The target was the RRM domain of mitochondrial escape protein 2 from Chaetomium globosum.

Target sequence: SRLKIEFVPAKNSEPPTELSQESLYSLFRRYGKISDITSQAPDSKVLPKFAYVDFVLVRDAILARNCIHGFVLQEEGSKSLTRLRLSYEQR

Starting antibody Fv, with heavy (HC) and light (LC) chains each numbered sequentially: VH: QVQLVQSGAEVKKPGASVKVSCKAFGYTDTDFAFHWVRQAPGQGLEWVGWILHDPGDTNYAQKFQGRVTMTRDTSISTAYMELSRLRSDDTAVYYCARLSPSSVENVIWGQGTMVTVSS VL: DIQMTQSPSSVSASVGDRVTIACRASESTLGIRNWYQQRPGKAPQLLIYALSNLQSGVPSRFSGSGSGTDFTLTINSLQPEDFATYYCQQLLLWLMTFGGGTKLEIK

The two are predicted to dock like this:
């Protein structure tokens, strides 16, 4: 029931903006009950940047992935677009 | 180049139904939705709903729930919007638009279909 | 539901003028904020996407900006072809929400 959320470029010309935990919660809560959100360490060098969203129910994680994967979104205050790449993660 | 061509103008009486078609030409992927947007004479743009090309799921604006049905025929790349129990205030130009989740700048609009509902 | 409040509803201006049109979303979202231009009898055309990106073929006199729930379209040095109706729009996943429109008329 864990989704990995990678923040990838919408276009090759600009680095993507990570979504905050608050933004991730607001976006993903509509698909079901969230048990946890985990962000990468701020000084991590791992790319692409990512976060985890854990759902209580597997079916909710499936719905969220199907509805959100591949979409381009824009964090408030950012001029950069971010494309979300979602995959299932074993815990 | 993707192009959307809509069916011709319709004149209907109140209580009737209308079905508008939107045929896509030149597209190469299946990960998109057809949106329907209407515009009454002299008014703004009003979203009616969407249908996914695959697997065909729909979502309608609350105002149209129970009166609108969107379908598509993937074998001929055509989406349909049917609006029932027509009223005079349904008189509008109805547009289809194609939208991909990953590429907002590649939106394509049809030419519009005028639907007139009058006694 | 998200509401988009667009102002002014109409503006009268002359060729060469600078015009600014404003849009406010009723709440903060992750939606892509766009501007459309619509000429009489034509389908809407995407003008600016994601606040400030000009669509291919759009002249540089058009610009967009915004922060929070507020965003604007600015047209510097109006040309005769710019007299049209402009709509702000938010796209959040599959959900389209349009502002009420701004009719830009020749003075």
């Amino acid at each position: 029931s864990r989704l990995k959320i990678e923040f990838v470029p919408a276009k090759n010309s600009e680095p993507p903006t990570e979504l905050s935990q608050e933004s991730l919660y607001s976006l993903f809560r509509r698909y079901g009950k969230i048990s946890d959100i985990t962000s990468q360490a701020p000084d991590s060098k791992v790319l692409p940047k990512f976060a985890y969203v854990d759902f209580v129910l597997v079916r909710d994680a499936i719905l969220a992935r199907n509805c959100i994967h591949g979409f381009v979104l824009q964090e408030e205050g950012s001029k950069s677009l971010t494309r979300l790449r979602l995959s299932y993660e074993q815990r | 180049q993707v192009q959307l061509v809509q069916s011709g103008a319709e004149v209907k009486k109140p209580g009737a139904s209308v079905k508008v078609s939107c045929k896509a030409f030149g597209y190469t992927d299946t990960d998109f939705a057809f949106h329907w947007v209407r515009q009454a004479p002299g008014q703004g743009l009003e979203w009616v709903g969407w249908i996914l090309h695959d697997p065909g799921d729909t979502n309608y604006a609350q105002k149209f729930q129970g009166r609108v049905t969107m379908t598509r025929d993937t074998s001929i790349s055509t989406a349909y919007m049917e609006l029932s129990r027509l009223r005079s205030d349904d008189t509008a130009v109805y547009y289809c638009a194609r939208l991909s989740p990953s590429s907002v700048e590649n939106v394509i609009w049809g030419q519009g279909t005028m639907v007139t509902v009058s006694s | 539901d998200i509401q988009m409040t667009q102002s002014p509803s109409s503006v009268s201006a002359s060729v060469g003028d600078r015009v600014t049109i404003a849009c406010r979303a009723s709440e903060s979202t992750l939606g892509i904020r766009n501007w459309y231009q619509q000429r009489p009898g034509k389908a809407p055309q995407l003008l600016i996407y994601a606040l400030s990106n000009l669509q291919s073929g759009v002249p540089s006199r058009f610009s967009g900006s915004g922060s929070g729930t507020d965003f604007t379209l600015t047209i510097n040095s109006l040309q005769p072809e710019d007299f049209a109706t402009y709509y702000c729009q938010q796209l959040l996943l599959w959900l389209m929400t349009f502002g009420g429109g701004t009719k830009l008329e020749i003075k």

All structures and changes in binding were computed, not measured.

## Mutant 1

HC Pro101→Phe + LC Ile32→His + LC Trp94→Lys replaced residues that together covered target Phe71, Val72 and Leu73. Relative to the starting parent, this mutant was predicted to bind far worse. It could not be placed reliably on the target, perhaps because polar side chains suited this hydrophobic stretch poorly.

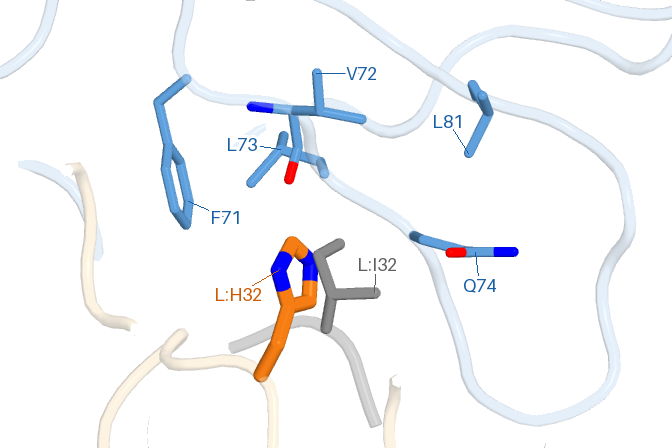
LC Ile32→His near target Val72 and Leu73, with the old side chain gray, the new one orange and target residues blue. Here and below, any dashes link polar atoms that lie close in one sampled model; the text goes by what most predictions agree on, which may be fewer bonds.

## Mutant 2

HC Leu52→Arg + HC Pro55→Tyr + HC Asp57→Val changed three CDR-H2 residues with no lasting target contact. Together they raised predicted affinity, and this mutant became the parent. HC Arg52 hydrogen-bonded to the backbone of target Asn66 and His69, HC Tyr55 bonded to Arg65, and HC Val57 rested against Asn66 and Cys67. Engaging an idle loop probably helped.

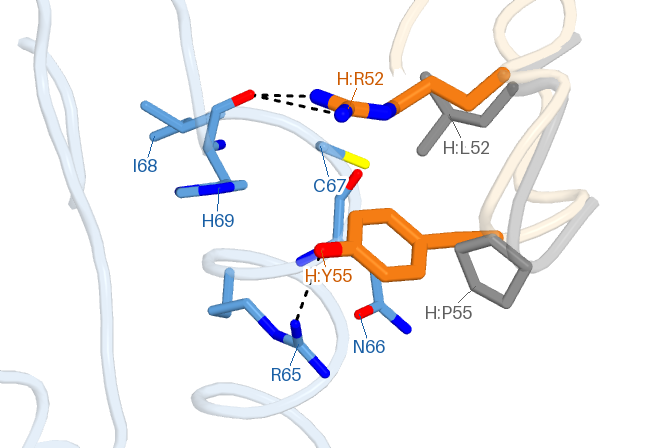
HC Leu52→Arg + HC Pro55→Tyr near target Arg65, Asn66 and His69, with the old binder overlaid on the new pose.

## Mutant 3

In LC Asn53→Glu + LC Leu92→Tyr, only the leucine had been touching the target, at Phe71. The modelled interaction benefited, and both substitutions were kept. LC Glu53 met target Lys11, while LC Tyr92 lay against Leu73. Complementary charge, broader aromatic packing or both may have contributed.

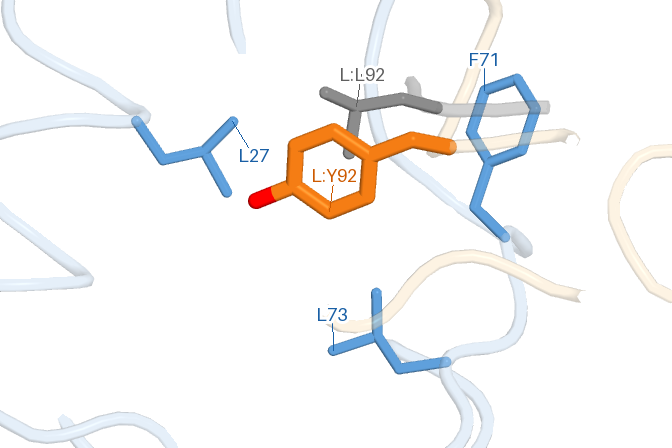
LC Leu92→Tyr with target Leu27, Phe71 and Leu73.

## Mutant 4

HC Val57→Tyr + HC Ser102→Ile + LC Leu93→Tyr altered contacts with, respectively, the target's Asn66 helix, Gly70 and Arg83, and Leu27 and Phe71. Given these substitutions, binding was expected to be greatly diminished. LC Tyr93 additionally reached target Leu73 and Leu84, but HC Ile102 lost the Gly70 backbone bond and only grazed Arg83. The extra bulk may have disturbed the fit.

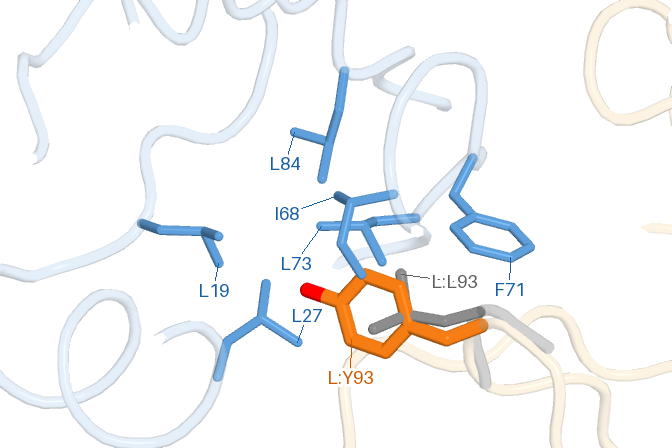
LC Leu93→Tyr among target Leu27, Phe71, Leu73 and Leu84.

## Mutant 5

HC Arg52→Asn + HC Tyr55→Pro + HC Val57→Asp replaced the trio contacting the target between Leu63 and His69. Predicted binding was about the same as for the parent, which was retained. All three positions disengaged and the pose shifted, bringing HC Val104 against target Val72 and LC Leu30 against Ser23. That rearrangement may have compensated, suggesting that the trio's contacts were not indispensable.

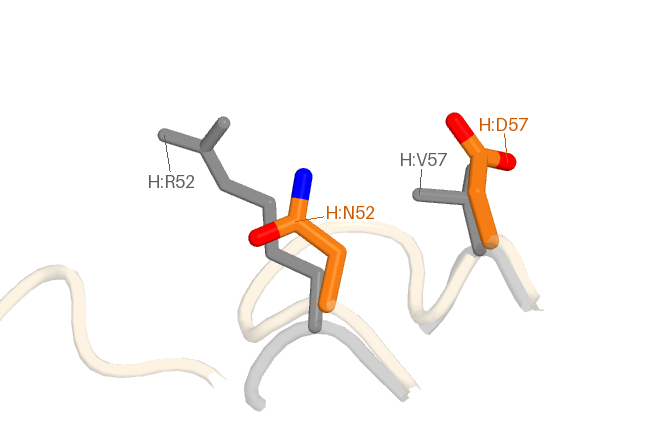
HC Arg52→Asn + HC Val57→Asp, with the old binder overlaid on the new pose and no target residue near enough to draw.

## Mutant 6

In LC Leu30→His + LC Ala50→Asn, the leucine had touched target Thr17, Leu73 and Glu75, the alanine Leu81, and both had hydrogen-bonded to Gln74. The pair sharply lowered predicted affinity. The Gln74 bonds survived, but LC His30 lost Glu75, and HC contacts with target Gly70 and Phe71 disappeared. Added polarity may have unsettled packing across the interface.

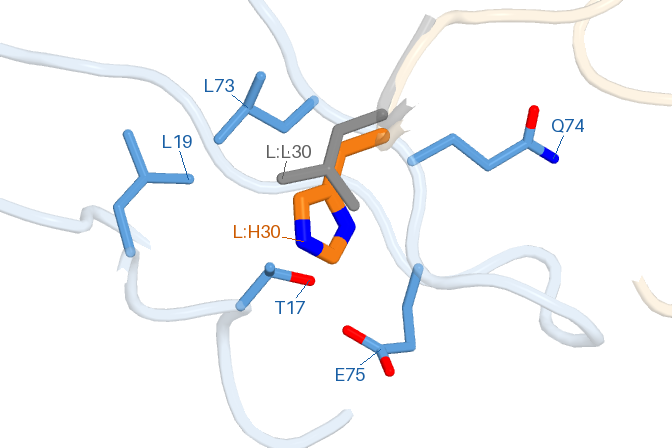
LC Leu30→His beside target Thr17, Leu73, Gln74 and Glu75.

## Mutant 7

HC Val57→Ile + HC Val104→Phe enlarged one valine lying on target Leu63, Asn66 and Cys67 and another skimming Val72. The computed interaction suffered badly. HC Phe104 settled against Val72, but HC Ile57 lost Cys67 and HC Trp50 left target Phe71. One or both side chains may have been too large for the parent's arrangement.

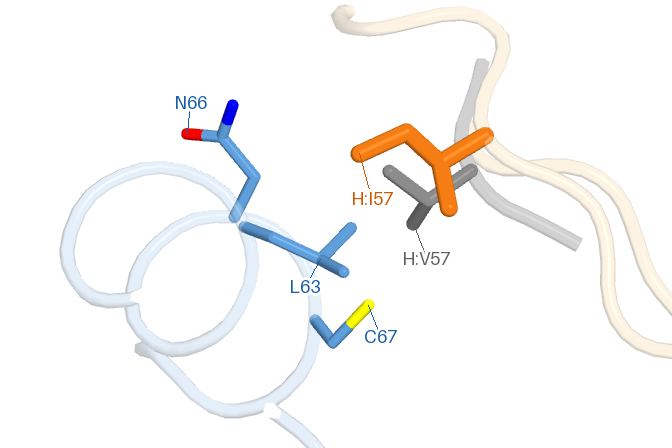
HC Val57→Ile with target Leu63, Asn66 and Cys67.

## Mutant 8

HC Arg52→Phe + LC Ser28→Ala replaced hydrogen-bond partners of the target's Asn66 and His69 backbone and of Glu76, respectively. With these changes, much weaker binding was expected. Neither new residue held a contact, the pose moved, and HC Tyr55 lost its bond to target Arg65. Removing hydrogen-bond donors from both chains was a plausible cause.

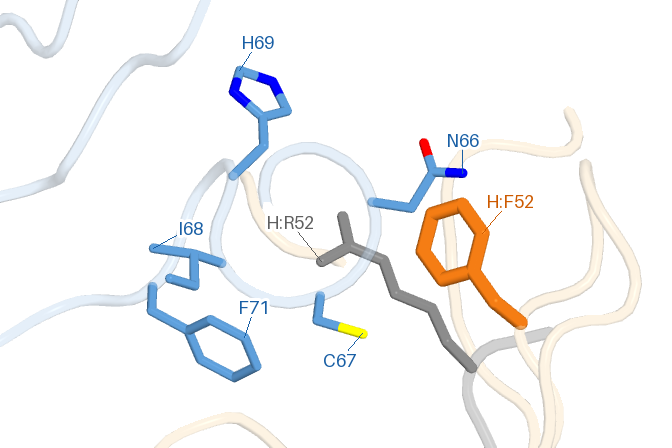
HC Arg52→Phe near target Asn66, His69 and Phe71.

## Mutant 9

HC Arg52→His + LC Ile32→Val + LC Arg33→Lys changed the same backbone-binding arginine, an isoleucine spanning target Val72 to Gln74, and an arginine brushing Gln74 to Gly77. Against the parent, the mutant was predicted to bind far worse. LC Lys33 gained a backbone bond to Gln74, but HC His52 disengaged and LC Val32 kept only Val72. Shorter reach may have been responsible.

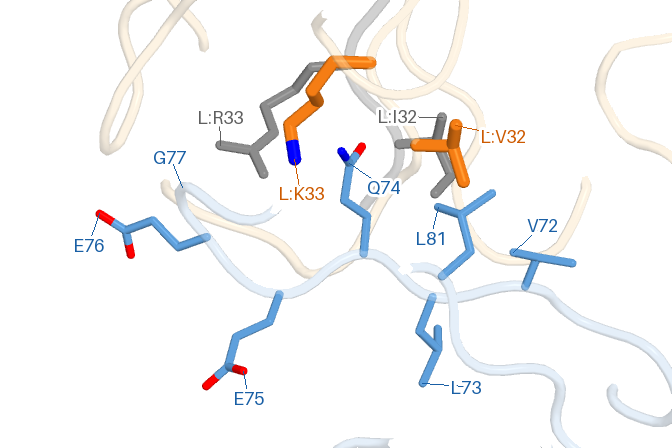
LC Ile32→Val + LC Arg33→Lys along target Val72 to Gly77.

## Mutant 10

HC Arg52→His + LC Ile32→Val + LC Glu53→Asn repeated two of those substitutions and replaced the glutamate touching target Lys11. The modelled interaction suffered heavily. In a shifted pose, LC Val32 reached target Val72, Leu73 and Leu81, but LC Asn53 left Lys11 and HC His52 again found no partner. The repeated pair was the likeliest cause, though neither member was tested alone.

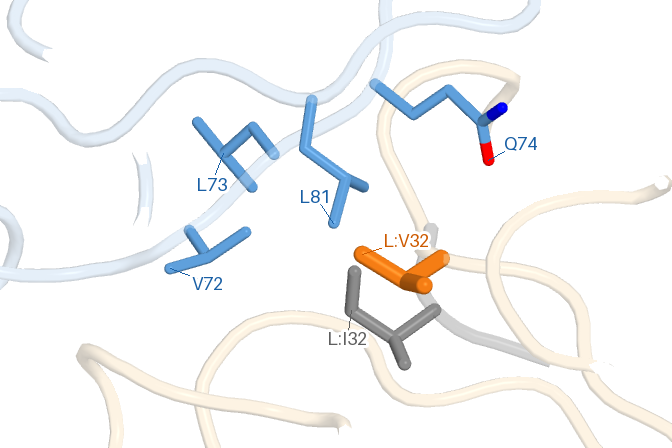
LC Ile32→Val with target Val72, Leu73, Gln74 and Leu81.

## Mutant 11

HC Val57→Ile + LC Glu53→Asn revisited the contacts with the target's Asn66 helix and Lys11. Given this pair, expected binding was greatly reduced. HC Ile57 lost target Leu63, and LC Asn53 made no stable contact. Poorer helix fit or lost charge attraction could explain this, and each substitution had already appeared in another poor mutant.

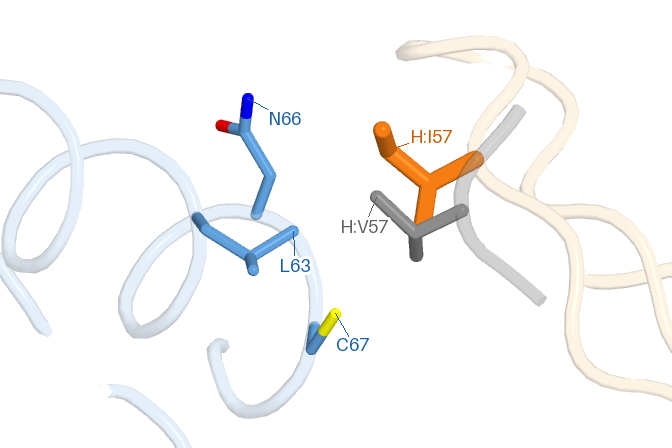
HC Val57→Ile beside target Leu63, Asn66 and Cys67.

## Mutant 12

HC Asp54→Glu + HC Thr58→Lys + LC Arg33→Lys changed two residues without stable contacts and the arginine skimming target Gln74 to Gly77. The combination raised predicted affinity and became the parent. Of the new residues, only LC Lys33 even grazed the target, so direct contacts did not explain the gain. The effect may have been indirect, as HC Arg52 added a bond to the backbone of target Cys67, and the LC Thr69 backbone bonded to Glu76.

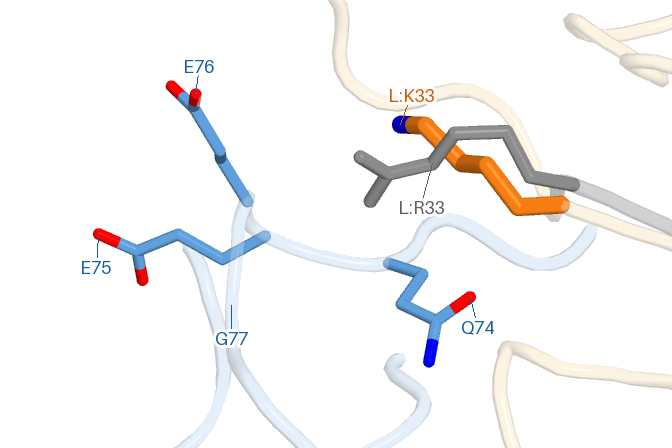
LC Arg33→Lys near target Gln74 to Gly77.

## Mutant 13

HC Val104→Phe + LC Leu51→Ser replaced a valine now resting on target Val72 and a leucine at the edge of Gln74. Predicted binding roughly matched that of the parent, which stayed. HC Phe104 added target Lys11, while HC Trp50 and HC Pro101 lost Phe71, so gains and losses may have cancelled. The phenylalanine, also present in mutant 7, therefore seemed tolerable in this setting.

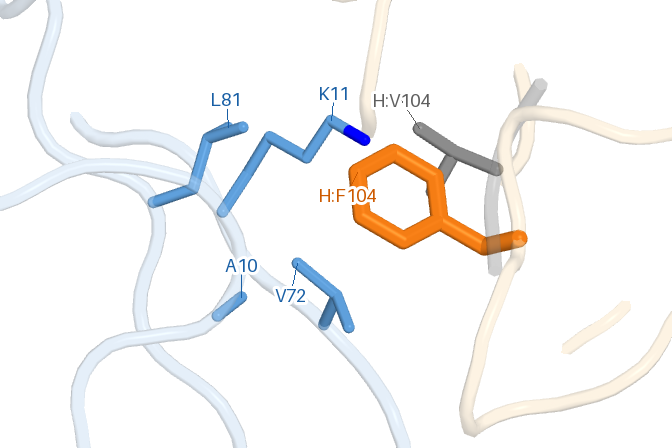
HC Val104→Phe with target Lys11 and Val72.

## Mutant 14

LC Leu30→Tyr + LC Ile32→Asp + LC Tyr92→Leu changed three residues that all touched target Leu73. The substitutions steeply lowered computed affinity. LC Tyr30 stayed engaged, but LC Asp32 and LC Leu92 made only glancing contact. A carboxylate is costly to bury, so aspartate probably suited this hydrophobic strand poorly.

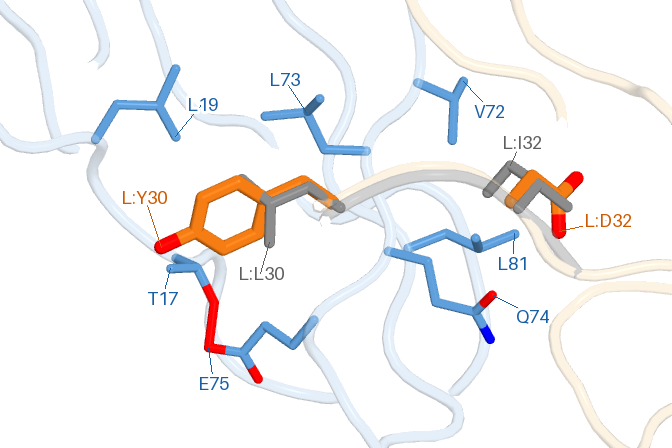
LC Leu30→Tyr + LC Ile32→Asp along target Val72 to Glu75.

## Mutant 15

In LC Leu93→Met + LC Trp94→Leu, both original residues had touched target Phe71, with the leucine also on Leu27 and the tryptophan on Arg30. The predicted interaction suffered. LC Met93 traded Phe71 for Ile68, and LC Leu94 lost Arg30. Shape, beyond hydrophobicity alone, appeared to matter here.

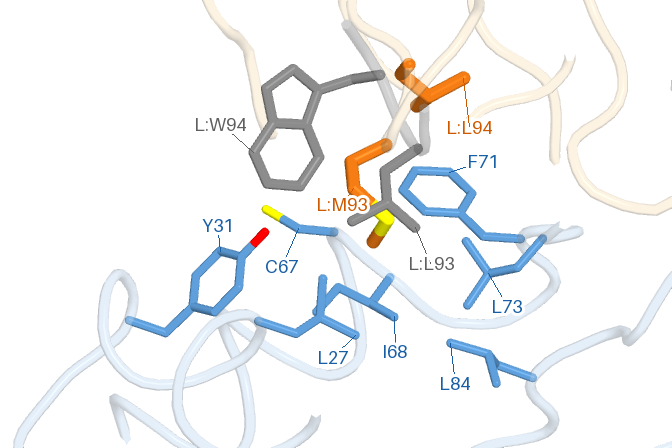
LC Leu93→Met + LC Trp94→Leu near target Leu27, Ile68 and Phe71.

## Mutant 16

LC Lys33→Glu + LC Tyr92→Ile + LC Leu93→His altered a faint contact with target Gln74 and packing against Leu73, Leu27 and Phe71. With these substitutions, diminished binding was expected. LC Glu33 still brushed Gln74, but LC Ile92 disengaged and LC His93 lost Leu27. Reduced hydrophobic packing was a likely reason.

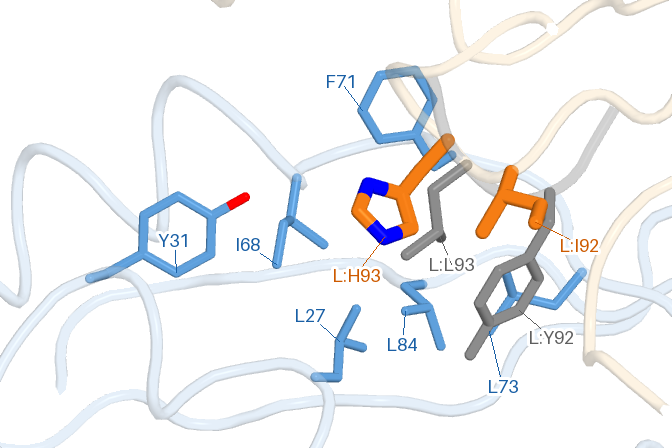
LC Tyr92→Ile + LC Leu93→His with target Leu27, Phe71 and Leu73.

## Mutant 17

HC Asp31→Tyr + HC Arg52→Leu + LC Lys33→Arg replaced an unengaged aspartate, the arginine bonded to target Asn66, Cys67 and His69, and the lysine grazing Gln74. Relative to the parent, predicted binding was far worse. HC Tyr31 took over the Asn66 and His69 backbone bonds, but HC Leu52 scarcely reached the target and its CDR-H2 neighbours lost contacts. The tyrosine apparently could not compensate.

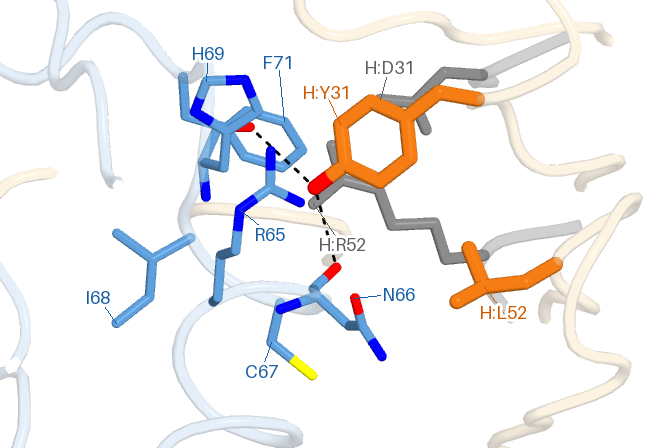
HC Asp31→Tyr + HC Arg52→Leu near target Arg65 to His69.

## What the predictions favored

The best design was mutant 12, which also carried the substitutions of mutants 2 and 3 and was predicted to bind far better than the starting Fv.

Final sequences: VH: QVQLVQSGAEVKKPGASVKVSCKAFGYTDTDFAFHWVRQAPGQGLEWVGWIRHEYGVKNYAQKFQGRVTMTRDTSISTAYMELSRLRSDDTAVYYCARLSPSSVENVIWGQGTMVTVSS VL: DIQMTQSPSSVSASVGDRVTIACRASESTLGIKNWYQQRPGKAPQLLIYALSELQSGVPSRFSGSGSGTDFTLTINSLQPEDFATYYCQQLYLWLMTFGGGTKLEIK

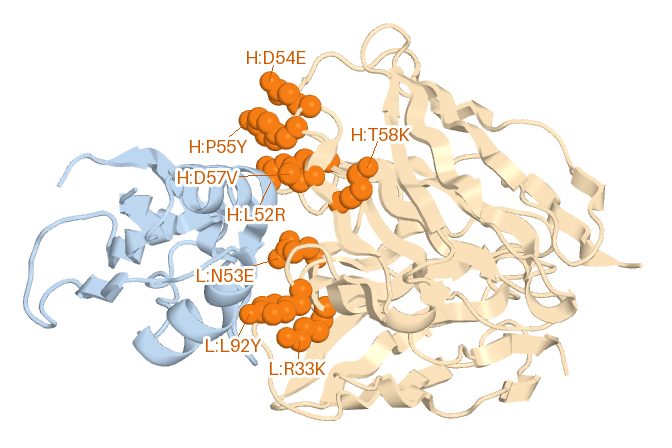
The final complex, with the target pale blue, the binder pale orange and side chains that differ from the start as orange spheres.

The predictions favored hydrophobic cover for the target's Phe71 to Leu73 strand. It came from aliphatic LC Leu30, LC Ile32, LC Leu93 and HC Pro101, and from aromatic LC Tyr92, LC Trp94 and HC Trp50.

Around the target's Asn66 helix, they favored a long hydrogen-bond donor at HC 52, tyrosine at HC 55 and compact valine at HC 57, although one mutant with a shifted pose did about as well without all three. Polar partners completed the interface, with LC Ser28 at target Glu76 and HC Ser102 at Arg83. LC Glu53 was favored alongside LC Tyr92, though in the final complex it was LC Tyr49 that bonded to target Lys11.

The predictions disfavored combinations that put polar or shorter residues at LC 32, histidine or hydrophobic residues at HC 52, larger residues at HC 57, or replacements at LC 93 and LC 94. Because every mutant combined substitutions, these preferences for individual positions remained inferences.